The target is glutaredoxin from Chloroflexota.

Target sequence: MIKLYRKENSQQADAIEAEFHEMVLGYDREVVDEKSAAQMFGMETRLPVITNNEKVVSGGEIPAYIKELKQLMHDWQLFQGDFCYVDDDGEVC

Starting binder sequence: SSVAEAIKALAEQESEEAYEKLKAIMLKIKKALKSGEGEGNEDYSEDVFALARDAMAKLFQWKVDNL

In silico complex, binder last:
Amino acid sequence: MIKLYRKENSQQADAIEAEFHEMVLGYDREVVDEKSAAQMFGMETRLPVITNNEKVVSGGEIPAYIKELKQLMHDWQLFQGDFCYVDDDGEVC
Amino acid sequence: SSVAEAIKALAEQESEEAYEKLKAIMLKIKKALKSGEGEGNEDYSEDVFALARDAMAKLFQWKVDNL
């Protein structure tokens, strides 16, 4: 289960949620403050934080994680039917 | 069929390699079905594609859970 822990007012967290909505990703949203985040994830961790089961993703790791998640969600769309895609031989439908 | 048995085996292997192999198999079957090239071949049938899709749904869930 993917969860997003964020401050109430955060432009970075807003951008992350925009990406989740674009990929039609189901997630839990939780508004917390930095003090609570330090208790949950440790004093070195800053909001926003993405969790997936036991995995904790924060800081500079977030952009790469979002990229991987986008690719996986694109694969899901590919498997759902007559989705067209581009490979070495061009468009496949 | 031998492709159907391979699909079933891949569905039980929770690994990146199994995911990529099954993805390649699905795309090959899809191309064969769209082009008609695999007509009459049980390995490139609508039934085998449905089996591959169901197997991939399982591996996709594993990928999400471990991402």
């Amino acid at each position: 289960m993917i969860k997003l822990y964020r401050k109430e007012n955060s432009q970075q967290a807003d951008a992350i949620e925009a990406e989740f909505h674009e990929m039609v990703l189901g997630y839990d949203r939780e508004v917390v403050d930095e003090k609570s985040a330090a208790q949950m994830f440790g004093m070195e961790t800053r909001l926003p934080v993405i969790t997936n089961n036991e995995k904790v993703v924060s800081g500079g790791e977030i952009p790469a994680y979002i990229k991987e998640l986008k690719q996986l969600m694109h694969d899901w769309q590919l498997f759902q039917g007559d989705f067209c895609y581009v490979d070495d031989d061009g468009e496949v439908c | 069929s031998s492709v159907a048995e391979a699909i079933k085996a891949l569905a039980e292997q929770e690994s990146e390699e199994a995911y990529e192999k099954l993805k390649a198999i699905m795309l090959k079957i899809k191309k064969a079905l769209k082009s008609g090239e695999g007509e009459g071949n049980e390995d490139y049938s609508e039934d085998v594609f449905a089996l591959a899709r169901d197997a991939m749904a399982k591996l996709f869930q594993w990928k999400v859970d471990n991402l």

All structures and effects on binding described here are computed predictions, not laboratory measurements.

Round 1 applies D65R/L67R to the starting binder, the initial parent sequence. Binder D65, in helix 3, makes a backbone hydrogen bond to target N53, while the C-terminal L67 makes one to target K55 and rests against target Y65, E68 and L69. The predicted change in binding is a large decrease. The variant cannot be placed reliably on the target, so contacts offer no explanation, and neither arginine can be singled out.

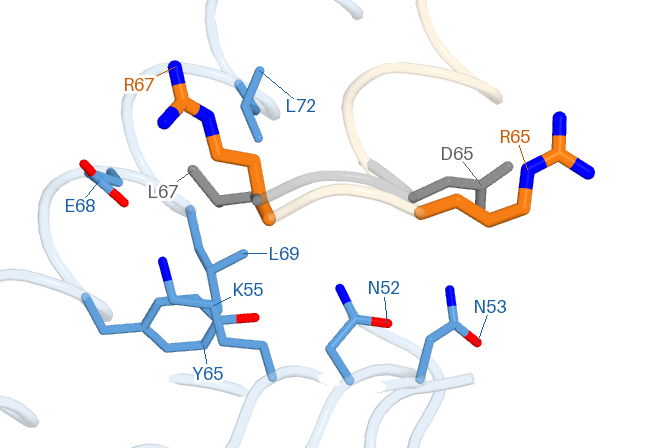
D65R/L67R near target N53, K55, Y65 and L69, with old side chains gray, new ones orange and target residues blue. Here and below, any dashes link polar atoms that lie close in one sampled model; a bond that most other predictions lack is treated as absent in the text.

Round 2 tests K30R in helix 2, where the lysine only grazes target L78, G81, D82 and F83. As a result, predicted affinity is neither gained nor lost, and the mutation is not kept. The arginine hydrogen-bonds to the backbone of target L78 and F83, but these bonds may do little more than replace those to water.

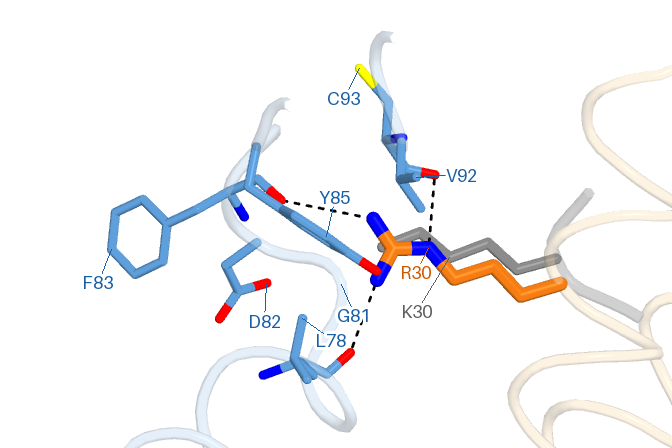
K30R beside target L78, G81, D82 and F83.

Round 3 introduces K23H/F60W/L67Y. Binder K23 forms a salt bridge with target D75 and touches F79, binder F60 lies against target L72 and W76, and binder L67 meets target Y65, E68 and L69. So edited, the binder is expected to bind far less strongly. No dependable complex emerges. A lost charge pair or crowding by larger rings could be responsible.

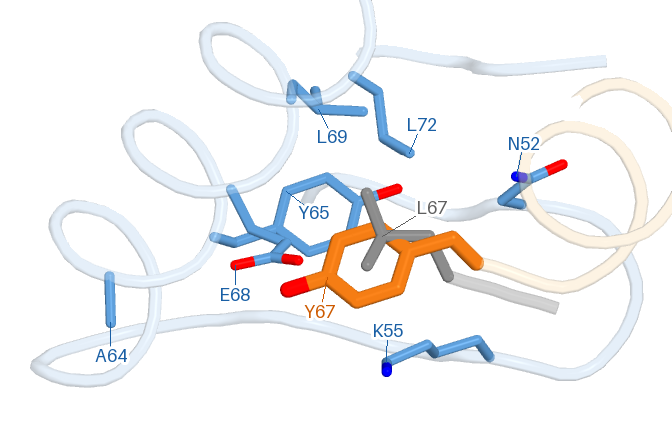
L67Y with target Y65, E68, L69 and L72.

Round 4 pairs mutations in helices 2 and 3, L27W/V64I. Binder L27 contacts target Y85, and binder V64 touches target L72 and makes a backbone hydrogen bond to N52. The computed change in binding is negligible, and the parent sequence stays. The tryptophan additionally reaches target F79, while the isoleucine repeats the contacts of valine, suggesting that its extra carbon finds no new surface.

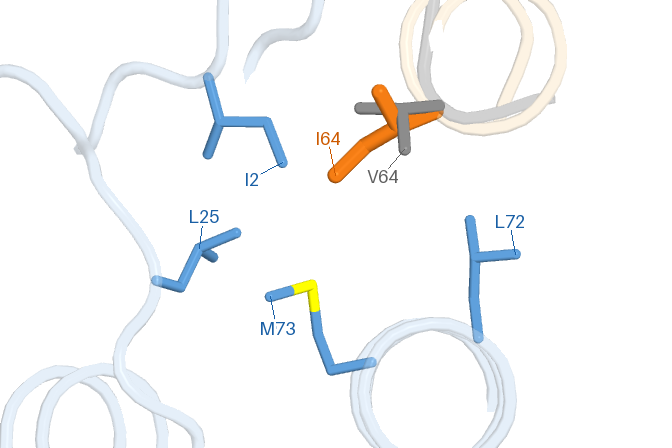
V64I with target I2, L25, L72 and M73.

Round 5 makes F60Y, adding a hydroxyl to the helix 3 ring that lies against target L72 and W76. As a result, predicted affinity is lost. The tyrosine keeps both neighbours, so the contacts do not explain the decline. One possibility is that a polar group is costly to bury among these nonpolar side chains.

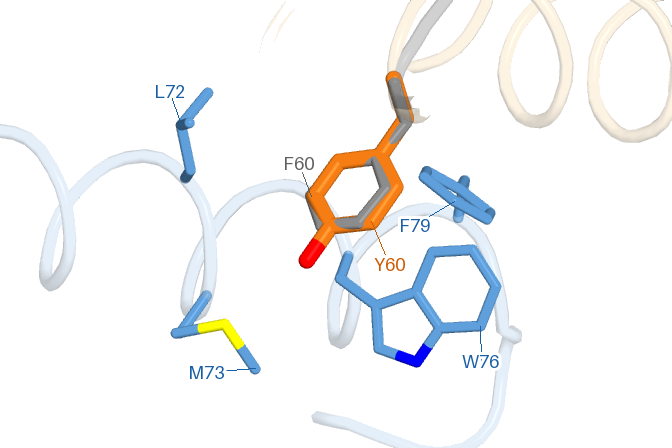
F60Y among target L72, M73, W76 and F79.

Round 6 tests A57E/D65E in helix 3, where the alanine touches target W76 and the aspartate has its backbone hydrogen bond to target N53. With these mutations, the binder is expected to bind about as strongly, and neither is retained. Both interactions persist, which suggests that these positions have room for a longer, charged side chain.

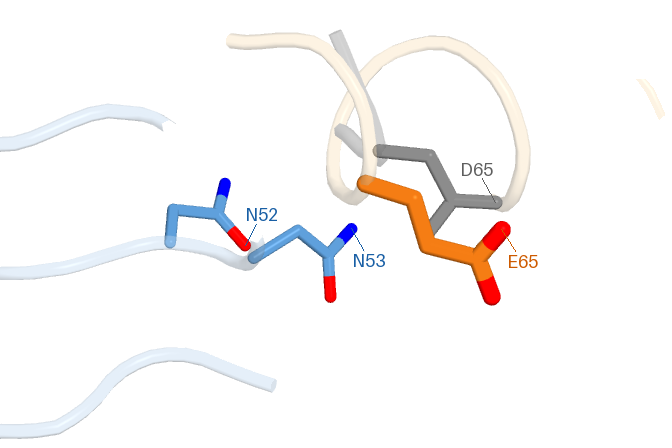
D65E next to target N52 and N53.

Round 7 applies L27E/K30E/D65Y. In the parent sequence, L27 rests on target Y85, K30 brushes the target around L78 and D82, and D65 bonds to target N53. The modelled change in binding is a decrease. The position of the binder becomes uncertain, leaving no contacts to interpret, although the acidic C-terminal stretch of the target might repel the new glutamates.

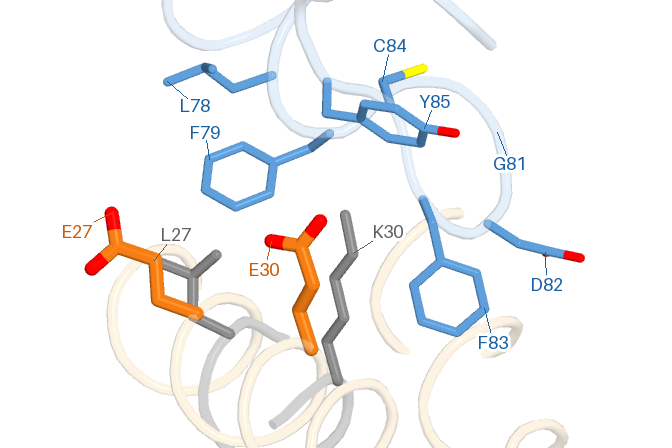
L27E/K30E near target L78, D82, F83 and Y85.

Round 8 introduces V64F near the end of helix 3, where the valine contacts target L72 and makes a backbone hydrogen bond to N52. As a result, predicted affinity is gained, and this variant becomes the parent sequence. The phenylalanine preserves those interactions and extends to target I2, L25 and L69. It probably fills a hydrophobic recess that valine and isoleucine cannot reach, outweighing the loss of a salt bridge between binder K31 and target D87.

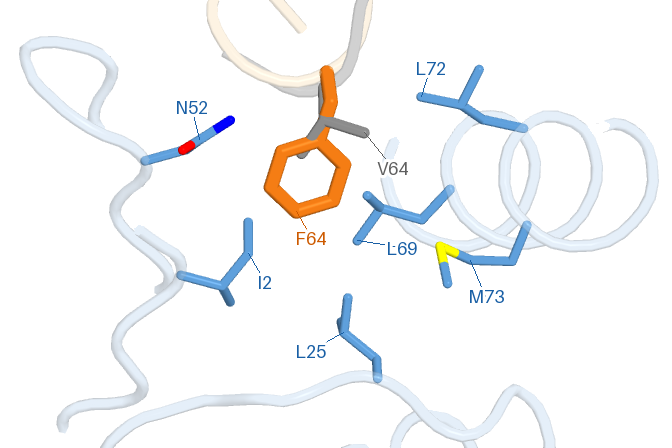
V64F with target I2, L25, N52, L69 and L72.

Round 9 combines M26F/K34R/L67Q. In helix 2, M26 contacts target F79 and K34 has no consistent partner. Binder L67 lies against target Y65, E68 and L69, with its backbone hydrogen bond now to Y65. So edited, the binder is predicted to bind more strongly, and all three mutations carry forward. Binder F26 stays on target F79, and binder Q67 touches target L72 and makes backbone hydrogen bonds to K55 and Y65. Binder R34, L33, E46 and F49 gather around target F83, while binder Y19 and F64 leave target L72. Aromatic packing on F79 or burial of F83 may help, but no mutation can be credited alone.

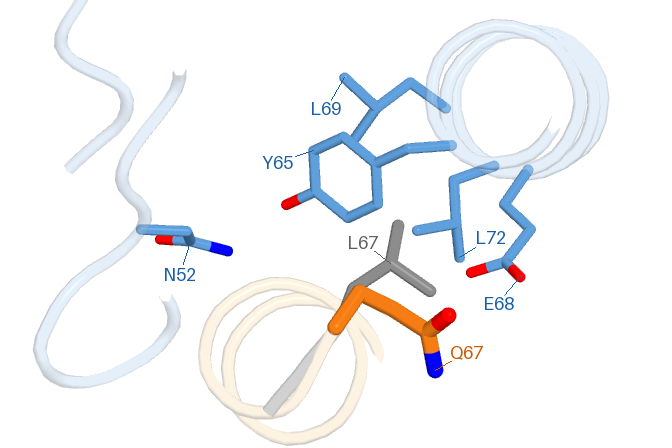
L67Q beside target Y65, E68, L69 and L72.

Round 10 makes E46V/F49M, changing helix 3 residues that both contact target F83. The predicted change in binding is essentially none, and the parent sequence stands. Neither replacement holds a lasting contact, and binder L33 and R34 also release F83. Binder R53 trades a salt bridge with target D82 for a hydrogen bond to the backbone of target F79. Either that bond compensates or the cluster around F83 contributes little.

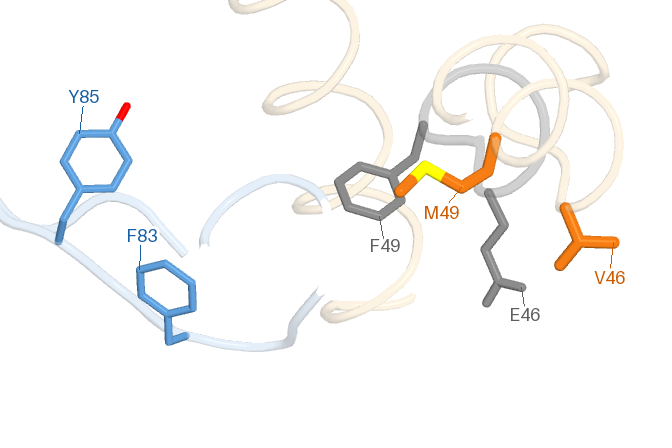
E46V/F49M with target F83 and Y85.

Round 11 tests F64A, removing the ring that sits against target I2 and L25 from a residue that also bonds to target N52. As a result, a great deal of predicted affinity is lost. The alanine only skims target L72, and binder L33, E46 and F49 separate from target F83. This supports the view that the ring anchors the end of helix 3.

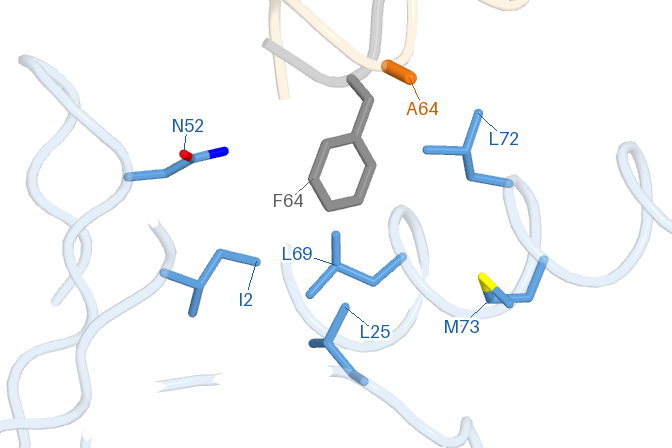
F64A with target I2, L25, N52 and L72.

Round 12 applies R34V/M56F. Binder R34 lies on target F83, and M56, in helix 3, on target F79. With this pair, the binder is expected to bind less strongly. The valine still touches F83 and the phenylalanine adds target W76, but binder Y19 and F60 lose target F79, and binder F49 loses F83. The rigid ring may displace its neighbours, though its effect is not isolated.

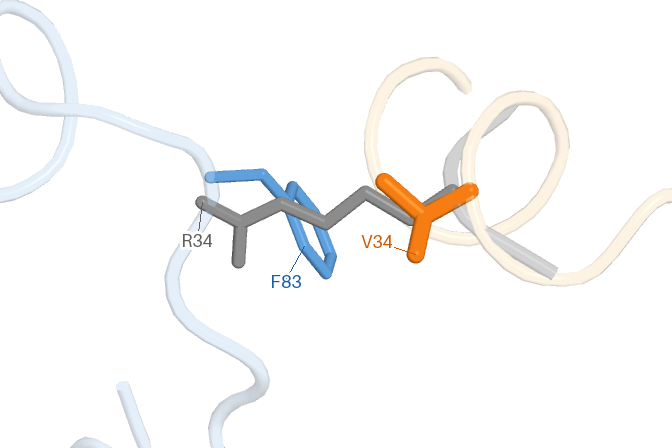
R34V near target F83, with the old binder superimposed on the new pose.

Round 13 introduces F49L, replacing a helix 3 ring that contacts target F83. The computed change in binding is negligible, so the mutation is dropped. The leucine has no stable partner, and binder L33, R34 and E46 leave F83. Binder R34 and R53 instead hydrogen-bond to the backbone of target C93 and F79, respectively. The target's tail appears able to adopt alternative arrangements of similar value.

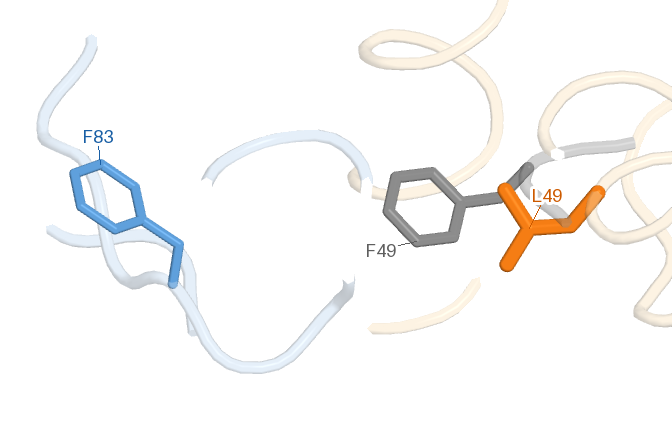
F49L beside target F83.

Round 14 makes Q67W at the binder's C terminus, where the glutamine touches target L72 and forms backbone hydrogen bonds to target K55 and Y65. As a result, predicted affinity falls sharply. The tryptophan covers target Y65, E68, L69 and L72, but the bond to Y65 disappears, as does the contact of binder E46 with target F83. Despite its broader contact, the bulky ring may keep the terminus from seating well.

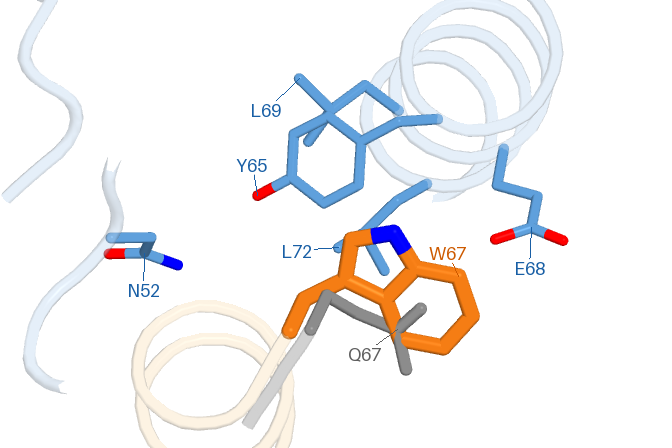
Q67W with target Y65, E68, L69 and L72.

Round 15 tests D65N, neutralizing the binder residue that makes a backbone hydrogen bond to target N53. So edited, the binder is predicted to bind about as strongly, and the aspartate stays. The bond survives, as it does with glutamate, consistent with a main-chain interaction that does not need a negative charge.

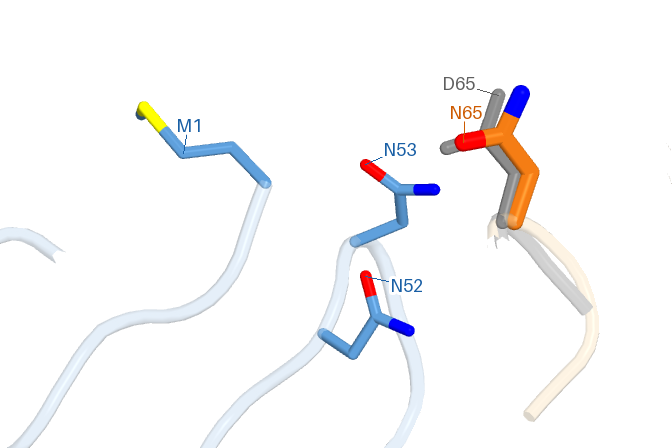
D65N near target M1, N52 and N53.

Round 16 combines F26V/R34A/F49D. Binder F26 rests on target F79, and binder R34 and F49 on target F83. The predicted change in binding is a decrease. The valine still reaches F79, but the alanine and aspartate find no regular partners. Binder Y19 also loses target F79, binder L33 loses F83, and binder K30 loses a hydrogen bond to the backbone of target L78. Together, the smaller side chains probably loosen this side of the interface.

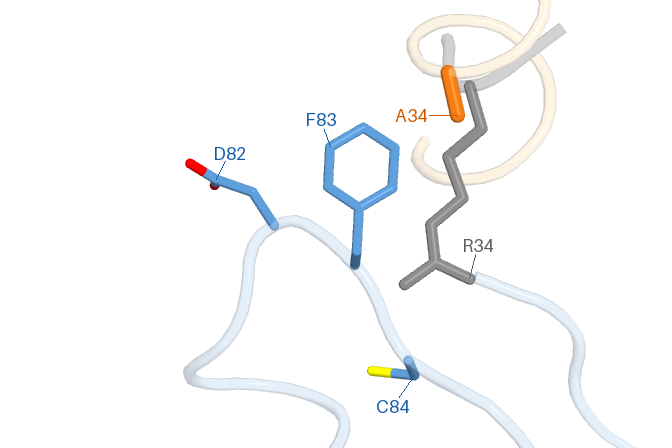
R34A with target D82, F83 and C84.

Round 17 applies L33V/Q67M. Binder L33, in helix 2, contacts target F83, while binder Q67 touches target L72 and bonds to K55 and Y65. As a result, predicted affinity is gained, and both mutations enter the parent sequence. The methionine lies along target Y65, E68, L69 and L72, with backbone hydrogen bonds to N52 and Y65, and binder F64 regains target L72. Binder V33, E46 and F49 are disengaged from target F83, and the salt bridge from binder R53 to target D82 is gone. A flexible hydrophobic terminus plausibly reconciles packing with hydrogen bonding, although L33V may also contribute.

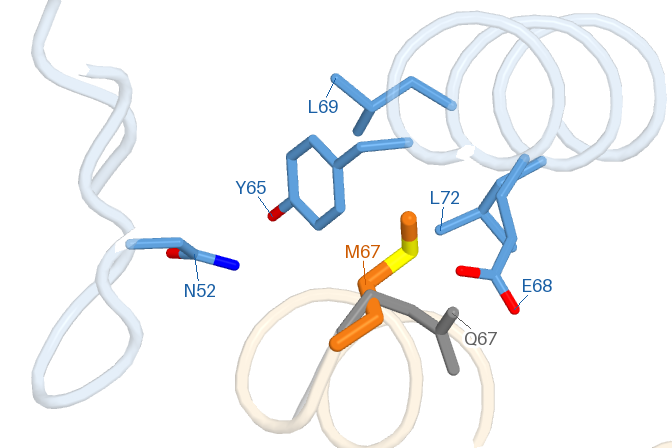
Q67M with target N52, Y65, E68, L69 and L72.

Round 18 makes R34I in helix 2, where the arginine now has only a marginal contact with target G81. With this mutation, the binder is expected to bind about as strongly, and the parent sequence is unchanged. The isoleucine meets target D82 and C84, but this loop may be too mobile to reward extra packing.

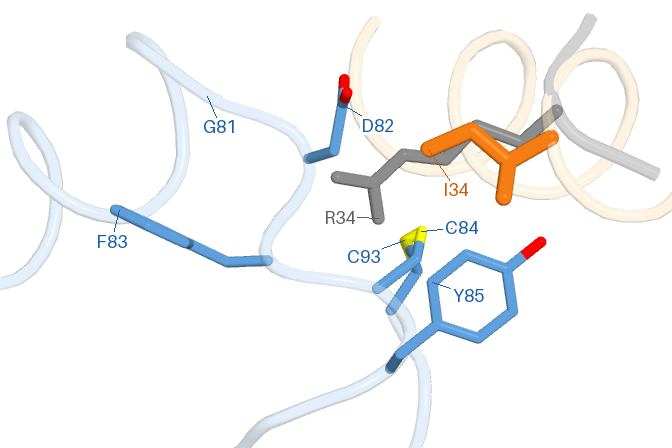
R34I near target G81, D82, F83 and C84.

Round 19 introduces M56R/F64L in helix 3. Binder M56 touches target F79, and binder F64 sits against target I2, L25 and L72. The modelled change in binding is a large decrease. The leucine keeps target L72 and the bond to N52 but misses I2 and L25. The arginine contacts target W76 and F79 and hydrogen-bonds to the backbone of D75 and W76. Among other shifts, binder Y19 loses target F79 and binder K30 its bond to target L78. Loss of the anchoring ring would agree with F64A, but a charge amid aromatic residues may also be costly.

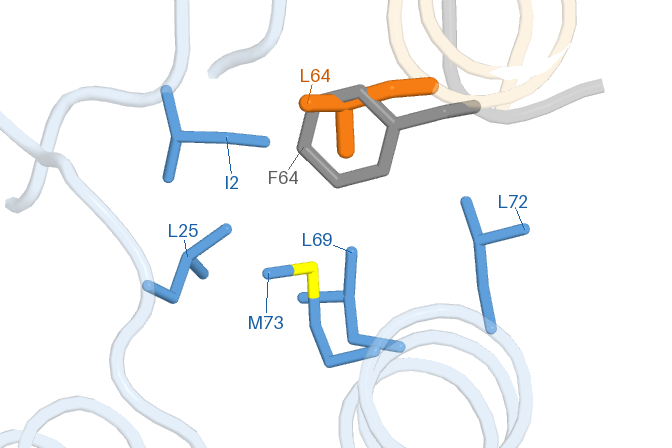
F64L with target I2, L25, L69 and L72.

The best design comes from round 17, carries M26F/L33V/K34R/V64F/L67M, and is predicted to bind far better than the starting binder, with a confidently modelled interface.

Final binder sequence: SSVAEAIKALAEQESEEAYEKLKAIFLKIKKAVRSGEGEGNEDYSEDVFALARDAMAKLFQWKFDNM

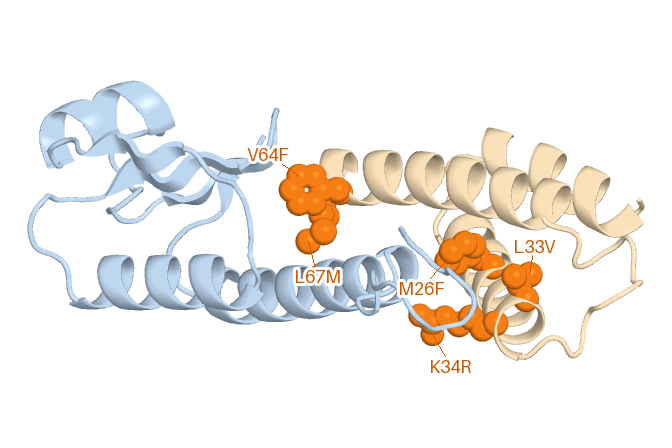
The final complex, with the target pale blue, the binder pale orange and side chains that differ from the start as orange spheres.

For this target, the predictions most clearly favor phenylalanine at binder position 64, where it reaches target I2 and L25 and smaller aliphatic residues fall short. At position 67 they favor a flexible side chain, with methionine in the best combination, that lies along target Y65 to L72 while preserving backbone hydrogen bonds. Nonpolar binder F26, M56 and F60 together cover target L72, W76 and F79. Around them, binder Y19 and K23 supply a hydrogen bond and a salt bridge to target D75, and binder K30 bonds to the backbone of target L78. Binder position 65 accepts aspartate, glutamate or asparagine, and contacts around target F83 appear dispensable. The predictions argue against shrinking binder F64, adding a hydroxyl to F60 or placing tryptophan at position 67. Less certainly, since the evidence comes from combined mutations, they disfavor acidic residues at positions 27 and 30 and a ring or positive charge at position 56.